Minibinder variants against the Plasmodium CYIR protein

Target sequence (CYIR, possibly a single domain): MDYNIIYDWYKTFSCLKTIRKINTFVSHNKEKANVEELKIINENKYVSHSIAILTAIGILTTFRKLRRVKFFMFRPILLDVFGLTTSCSFLYLHALYLSRNTISKLIQLNLKESANEGIGNYVVDMYKKEEPKDYLNLVKKAL

Starting design (64 residues): MKDFEKMSDEELLKEALKLALRTMELDAKEAAGDSSEEDDDELDEVIVEHNMAMVVVLERALSQ

Folding the sequences together gives this model.
Amino acid sequence: MDYNIIYDWYKTFSCLKTIRKINTFVSHNKEKANVEELKIINENKYVSHSIAILTAIGILTTFRKLRRVKFFMFRPILLDVFGLTTSCSFLYLHALYLSRNTISKLIQLNLKESANEGIGNYVVDMYKKEEPKDYLNLVKKAL
Amino acid sequence: MKDFEKMSDEELLKEALKLALRTMELDAKEAAGDSSEEDDDELDEVIVEHNMAMVVVLERALSQ
Repeated sequence: MDYNIIYDWYKTFSCLKTIRKINTFVSHNKEKANVEELKIINENKYVSHSIAILTAIGILTTFRKLRRVKFFMFRPILLDVFGLTTSCSFLYLHALYLSRNTISKLIQLNLKESANEGIGNYVVDMYKKEEPKDYLNLVKKAL
Repeated sequence: MKDFEKMSDEELLKEALKLALRTMELDAKEAAGDSSEEDDDELDEVIVEHNMAMVVVLERALSQ
């Protein structure tokens, strides 16, 4: 596994509470968003969701193959439990990863365009206050 | 975060099962509308830890 990938996953998961809070704010305040913010919020994610579902099926298939492996030979109920919980947990974490990407784009738009109207100022202020280290990483990507 | 790579196979499977069952319990609580903010924070932590345990479980199972 790539060392940078592991750290990126860890950083993303350390922000989950803040990601949920901002996602809730965005969903309740869509009508206040300007045109460019709405494009980002309403961006089509069907391809990413399709890939995630195929990945979840792949996880279940992998656990199905493990029924034949000696490591699990006398523990069949664990395979069903692990297959289901791993797939569902992956889909949950993938959804949060997509939300963080949306938030990142909203922050980057606000930094580049200095819009006075919309929801961008609140999203930037909230993320900067709650996740200052990850905010710096998102600012770096905007440059 | 626990070091799953140092656990024996039995310890790893027991811990991974504990994490899986706790995840299911917290998911059910959230779906029923009974989860607190603290329960939701725990759910996030448990999901991450469960996925890390599953990486080690899969590595061992696939490498035999």

The site was mostly helical. It ran from a hydrophobic patch around target F63, F71, F72 and F82, past the hydroxyls of T85, T86 and S89, to Y92 and the basic K17, R20 and K21. The binder lay along it with two helices. All structures and binding outcomes here were computed, not measured. Each candidate was made from, and compared with, the best design so far, called the template.

Candidate 1. M54E was disfavored by the calculation. Binder M54, on helix 2, had rested against target F63, F82 and T86, and the glutamate variant could not be placed reliably. Burying a charge among aromatic rings was the likely cost.

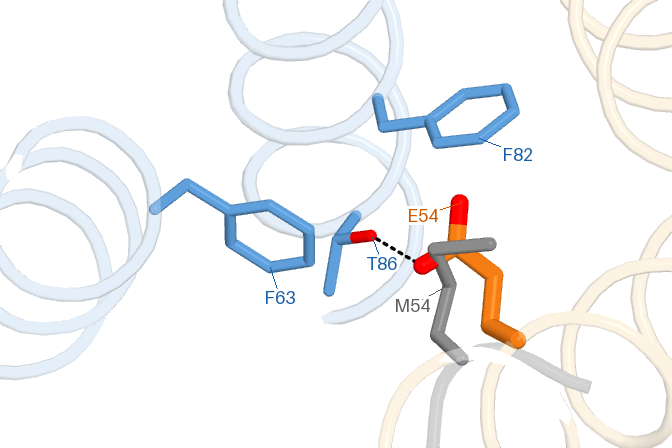
M54E beside target F63, F82 and T86, with the old side chain gray, the new one orange and target residues blue. The close-ups each come from a single predicted structure, whose polar contacts are dashed; only those that persist from model to model count as bonds in the text.

Candidate 2. E10G + L13Y + D40T lowered predicted affinity. On helix 1, E10 had formed a salt bridge with target R75, and L13 had nestled among target F71, R75, L78 and F82. Binder D40 had only grazed target R20. No dependable bound model emerged; the lost charge pair or a bulky, polar tyrosine could have been responsible.

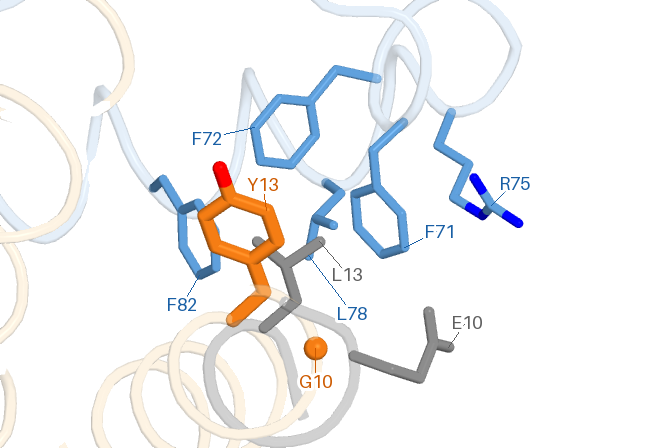
L13Y and E10G with target F71, F72, R75, L78 and F82.

Candidate 3. The calculation disfavored H50N + N51Y + A61F. Along helix 2, H50 had hydrogen-bonded to target T85, N51 had made only glancing contact, and A61 had fitted against target L66, F71 and F72. A shorter polar group at 50 or crowding by the new rings may have hurt, but the variant's position was too uncertain to tell.

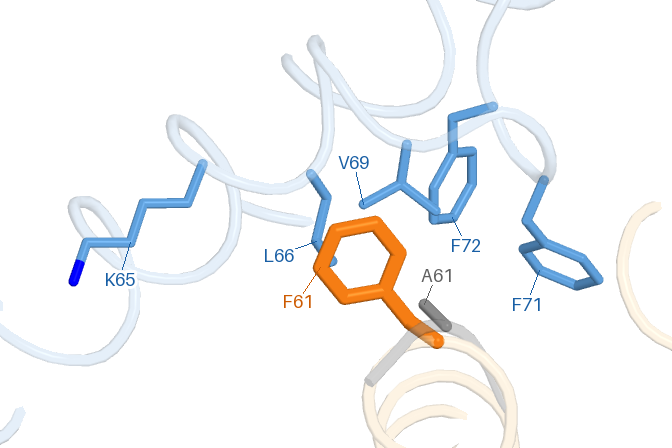
A61F laid onto the template's pose, with target K65, L66, V69, F71 and F72.

Candidate 4. With H50S, predicted affinity was much lower. Binder H50 had both leaned on target T85 and hydrogen-bonded to it, whereas the variant found no clear binding mode. Serine can also hydrogen-bond, so its short reach and small surface were the probable shortcomings.

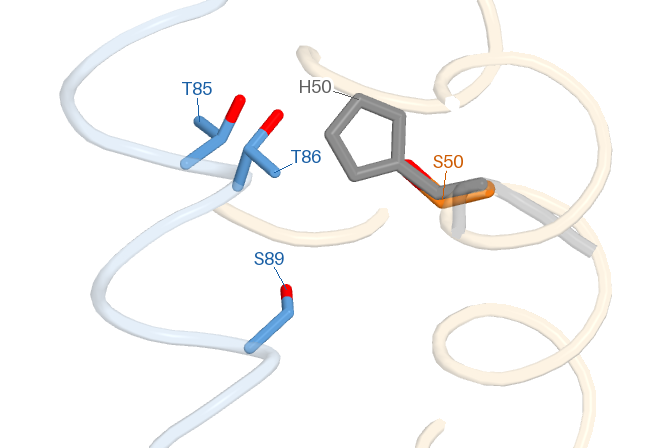
H50S laid onto the template's pose, with target T85, T86 and S89.

Candidate 5. A20I gave lower predicted affinity. The methyl group of A20, on helix 1, had sat against target F82 and T85. The variant had no trustworthy placement, suggesting that a branched side chain needed more room than this spot offered.

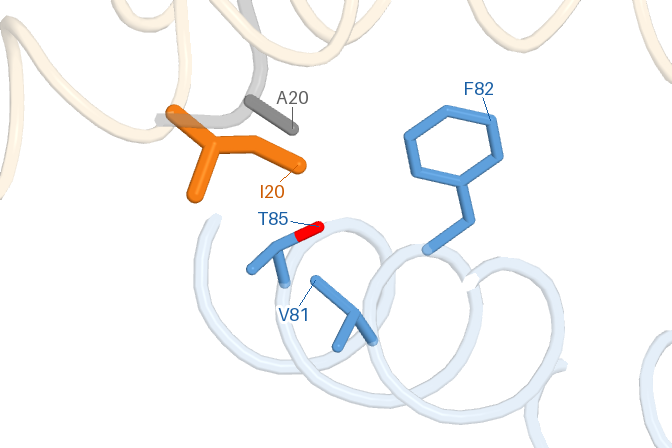
A20I with target V81, F82 and T85.

Candidate 6. L58F left predicted affinity about the same. On helix 2, the leucine had touched target F63, while the phenylalanine met target T62 and L66. Elsewhere, binder E45 took over from D41 in a salt bridge to target K17. The exchanges apparently balanced, and the starting design remained the template.

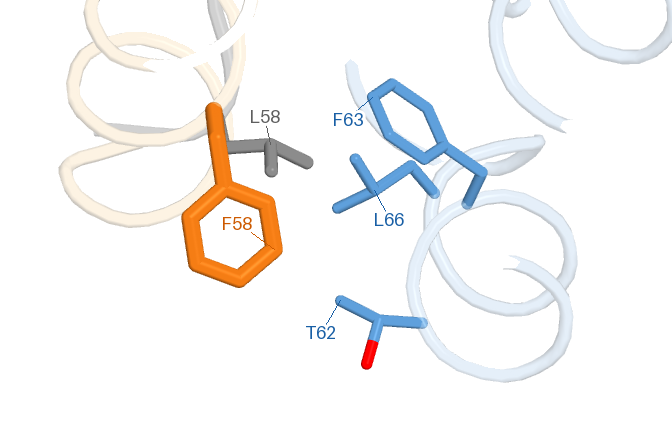
L58F with target T62, F63 and L66.

Candidate 7. D9M + E37S + I47A was disfavored by the calculation. Binder D9 had lain against target F71, E37 had paired with target K17, and I47 had covered target S89, Y92 and L93. The new complex was poorly defined. Losing a salt bridge and trimming hydrophobic surface were both plausible causes.

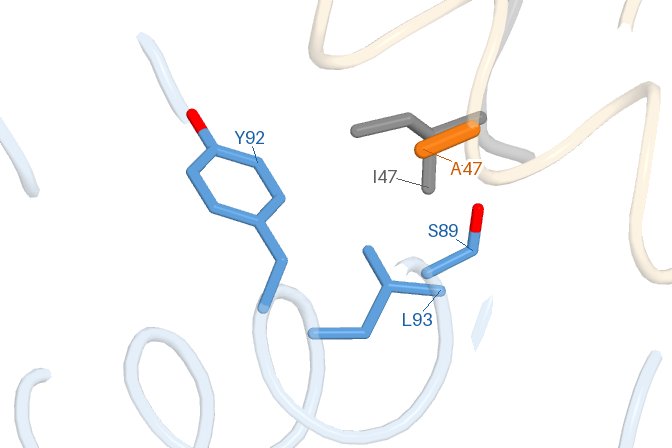
I47A with target S89, Y92 and L93.

Candidate 8. E30K was favored by the calculation and became the template. On helix 1, E30 had made no lasting target contact, and the lysine only brushed target R20 and Y92, so direct contacts explained little. Removing an acid from an already acidic part of the binder may have eased internal repulsion.

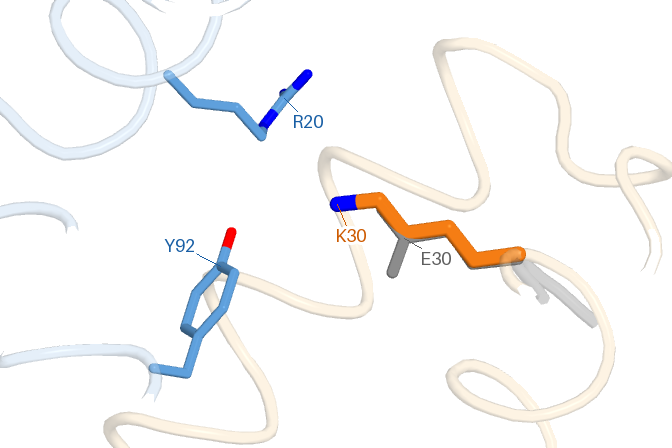
E30K with target R20 and Y92.

Candidate 9. For E37D + H50F + V57I, predicted affinity was far lower. Binder E37 had paired with target K21, H50 had hydrogen-bonded to target T85, and V57 had touched target F72. The new contacts could not be assigned. Phenylalanine kept a ring at 50 but had no polar group for the nearby threonines, a possible cause that could not be separated from the other replacements.

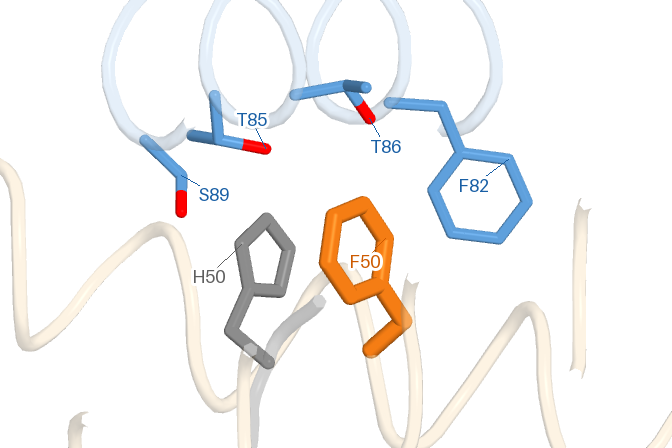
H50F with target F82, T85, T86 and S89.

Candidate 10. L17W + K30Q + N51I raised predicted affinity, and all three passed into the template. On helix 1, W17 kept the leucine's contacts with target L78 and F82 and also reached V81. Binder I51 settled against target S89, which the asparagine had only skimmed, while Q30 stayed peripheral. Binder D40 gained a salt bridge to target R20, and binder L43 met target Y92. Broader hydrophobic coverage probably helped, though no replacement was tested alone.

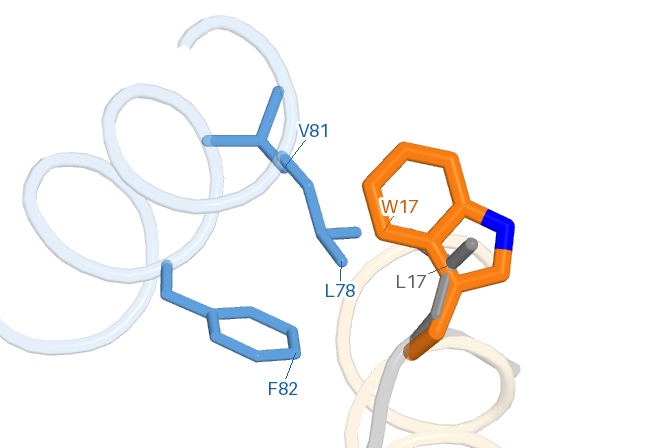
L17W with target L78, V81 and F82.

Candidate 11. The calculation strongly disfavored A16Y. On helix 1, A16 had lain directly against target F82, and the variant yielded no credible complex. A space suited to a methyl group probably could not hold a tyrosine ring.

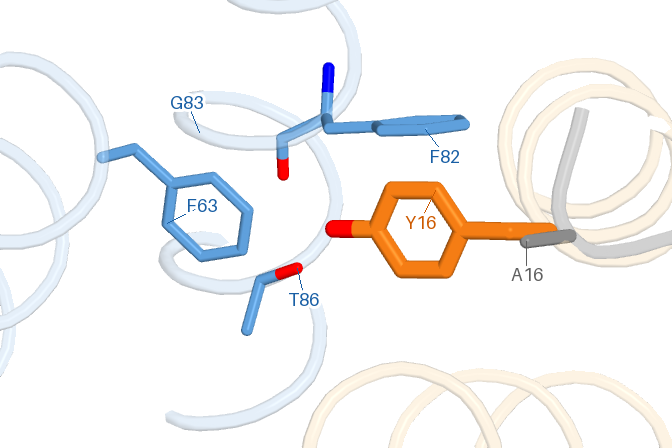
A16Y laid onto the template's pose, with target F63, F82, G83 and T86.

Candidate 12. L13F + I47K + H50S sharply lowered predicted affinity. Binder L13 had contacted target F71 and F82, I47 had covered target S89, Y92 and L93, and H50 had bonded to target T85. How the variant would sit was unclear. H50S had already done badly alone, and extra bulk at 13 or a charge at 47 may have added to the cost.

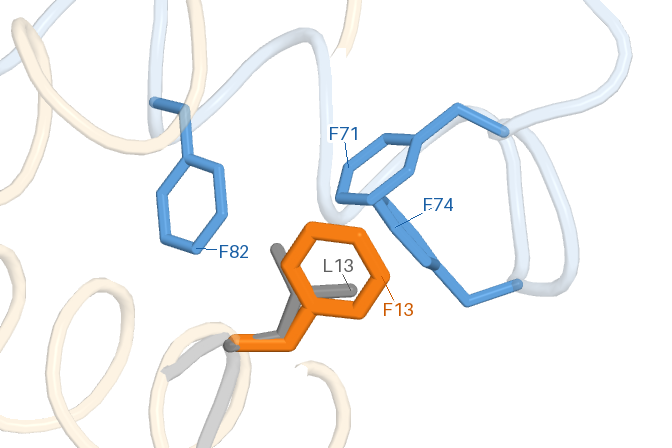
L13F laid onto the template's pose, with target F71, F74 and F82.

Candidate 13. R60V was strongly disfavored by the calculation. Binder R60, late in helix 2, had made only faint contact with target F71, and the variant could not be positioned with confidence. The contacts did not explain so large an effect; valine's weaker helix-forming tendency was one possibility.

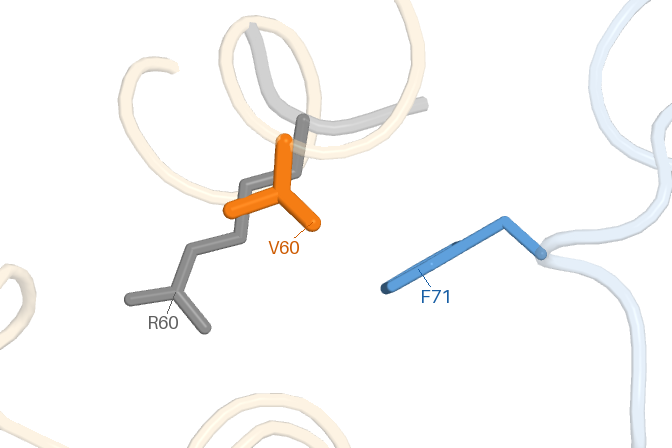
R60V laid onto the template's pose, with target F71.

Candidate 14. With D9Y + Q30I + D44L, predicted affinity was lower. Binder Y9 reached target F72 as well as F71, and I30 stayed marginal. On helix 2, L44 still touched target L16 but lacked the aspartate's contact with K17, salt bridge to R20 and hydrogen bond to Y92. Some contacts formed elsewhere, while binder W17, A20 and M24 parted from target L78, F82 and T85, respectively. The lost polar links plausibly outweighed the gains, although D44L was not isolated.

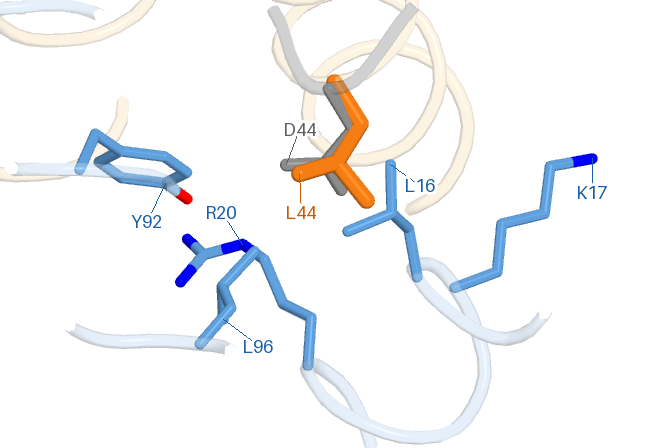
D44L with target L16, K17, R20, Y92 and L96.

Candidate 15. A16N + E37D + M54W gave much lower predicted affinity. Binder A16 and M54 had both met target F82, with M54 also touching target F63 and T86, and binder E37 had paired with target R20 and K21. No reliable arrangement emerged. Crowding around target F82 or the shorter reach of aspartate could have contributed.

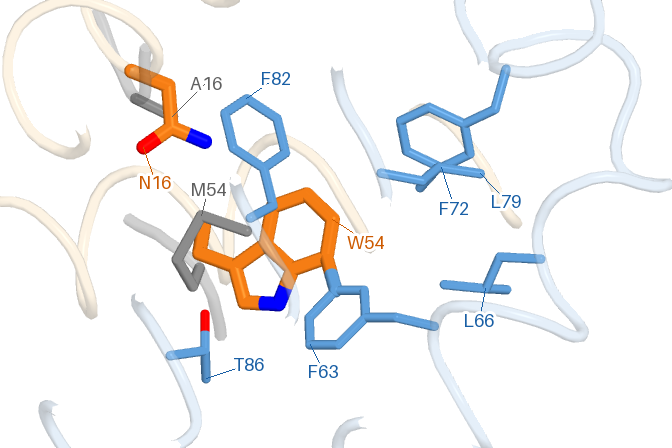
M54W and A16N with target F63, L66, F72, L79, F82 and T86.

Candidate 16. The calculation heavily disfavored D41T. On helix 2, D41 had rested against target K17 and formed salt bridges with R20 and K21, and the variant's placement was left in doubt. A neutral threonine presumably could not stand in for an acid within this basic cluster.

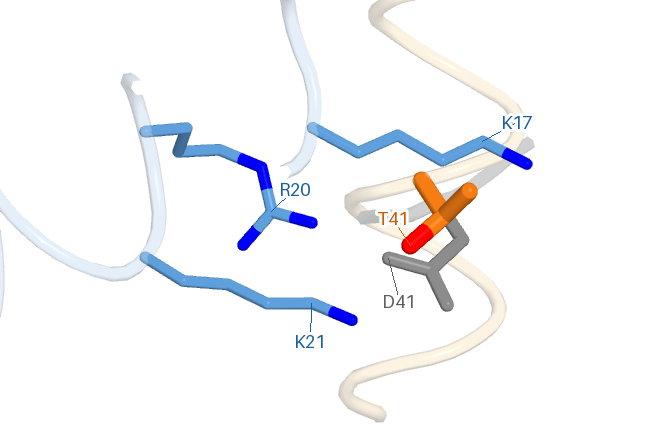
D41T laid onto the template's pose, with target K17, R20 and K21.

Candidate 17. A16E + D44N + L58P greatly lowered predicted affinity. Binder A16 had touched target F82, D44 had bonded to target R20 and Y92, and L58 had met target F63. The variant had no convincing bound structure. Each replacement carried a possible penalty: a charge beside a phenylalanine, a lost salt bridge, and a proline within helix 2.

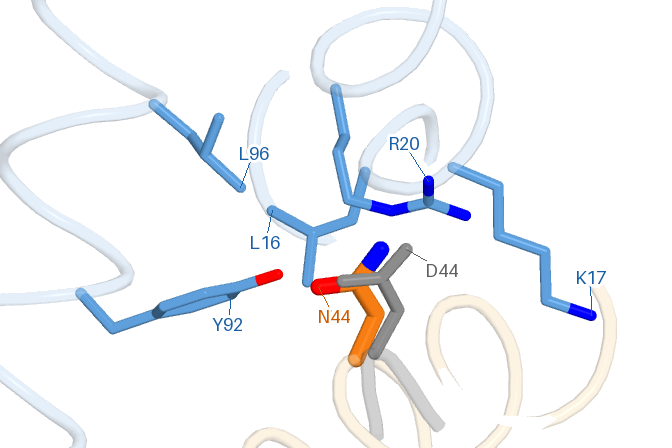
D44N laid onto the template's pose, with target L16, K17, R20, Y92 and L96.

Candidate 18. T23N was neither favored nor disfavored by the calculation and was not kept. On helix 1, the threonine had scarcely reached target S89, whereas the asparagine hydrogen-bonded to it. Binder D40 lost its salt bridge to target R20 and binder L43 left target Y92, perhaps cancelling the gain.

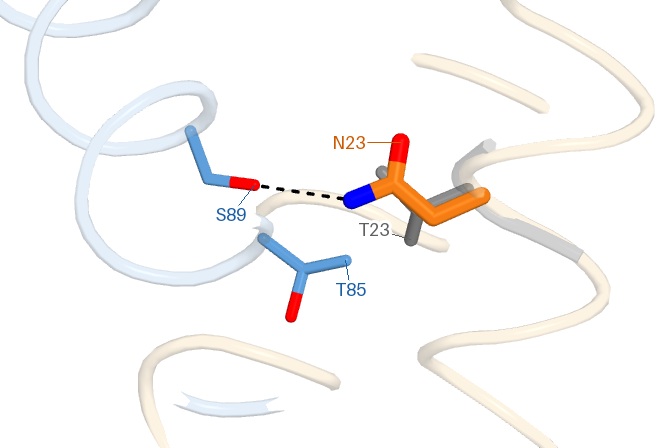
T23N with target T85 and S89.

Candidate 19. H50Y gave much higher predicted affinity and became the template. Where the histidine had hydrogen-bonded to target T85, the tyrosine lay against target T85 and T86 and hydrogen-bonded to T86 and the backbone of F82. Binder L13, T23 and M24 gained contacts with target R75, T85 and L84, respectively, while binder W17 left target F82, and binder I47 and I51 left target S89. A long ring with a polar tip seemed to suit this position, since serine and asparagine lacked the reach and phenylalanine lacked the hydroxyl.

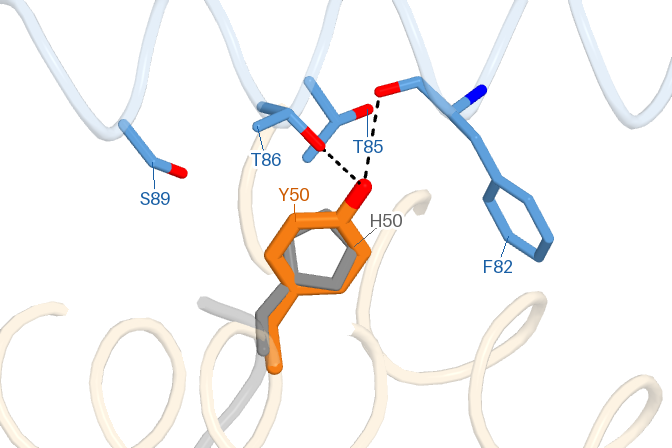
H50Y with target F82, T85, T86 and S89.

The best design overall was candidate 19, carrying L17W + E30Q + H50Y + N51I relative to the start. Its predicted affinity was far higher than that of the starting design, and its interface was modelled with confidence.

Final sequence: MKDFEKMSDEELLKEAWKLALRTMELDAKQAAGDSSEEDDDELDEVIVEYIMAMVVVLERALSQ

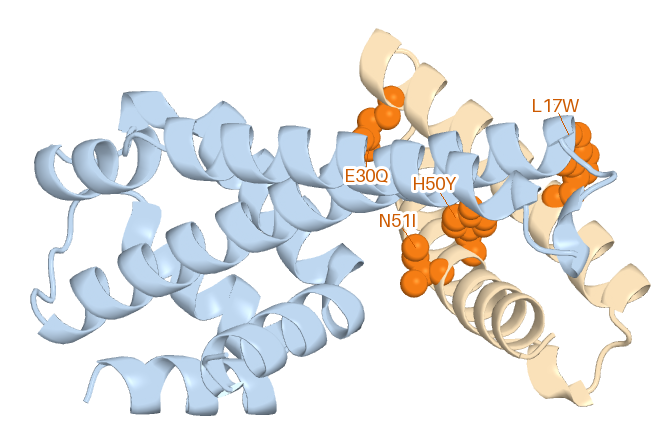
The whole final complex, with the target pale blue, the binder pale orange and side chains that differ from the start as orange spheres.

At the center of the site, the predictions favored tyrosine at binder position 50, with its ring against target T85 and T86 and hydrogen bonds to T86 and the F82 backbone. Nearby they favored alanine at binder 16 and 20, close against target F82. Hydrophobic binder residues L13, M54, V57, L58 and A61 covered the aromatic patch, and I47 covered target Y92 and L93. Binder W17 and I51 were favored as a set with Q30. At the basic end, the favored designs kept acids at binder 37, 41, 44 and 45, facing target K17, R20 and K21, with the clearest evidence for D41. Peripheral position 30 did better without its acid.

The predictions argued against enlarging binder 16 or 20, placing an acid at 54, shortening 50, removing the charge at 41, or exchanging R60 for valine. Replacements at 13, 37, 44 and 47 were disfavored only in combinations, so those cautions were less certain. A larger ring at 58 or an added hydrogen bond at 23 brought no clear predicted benefit.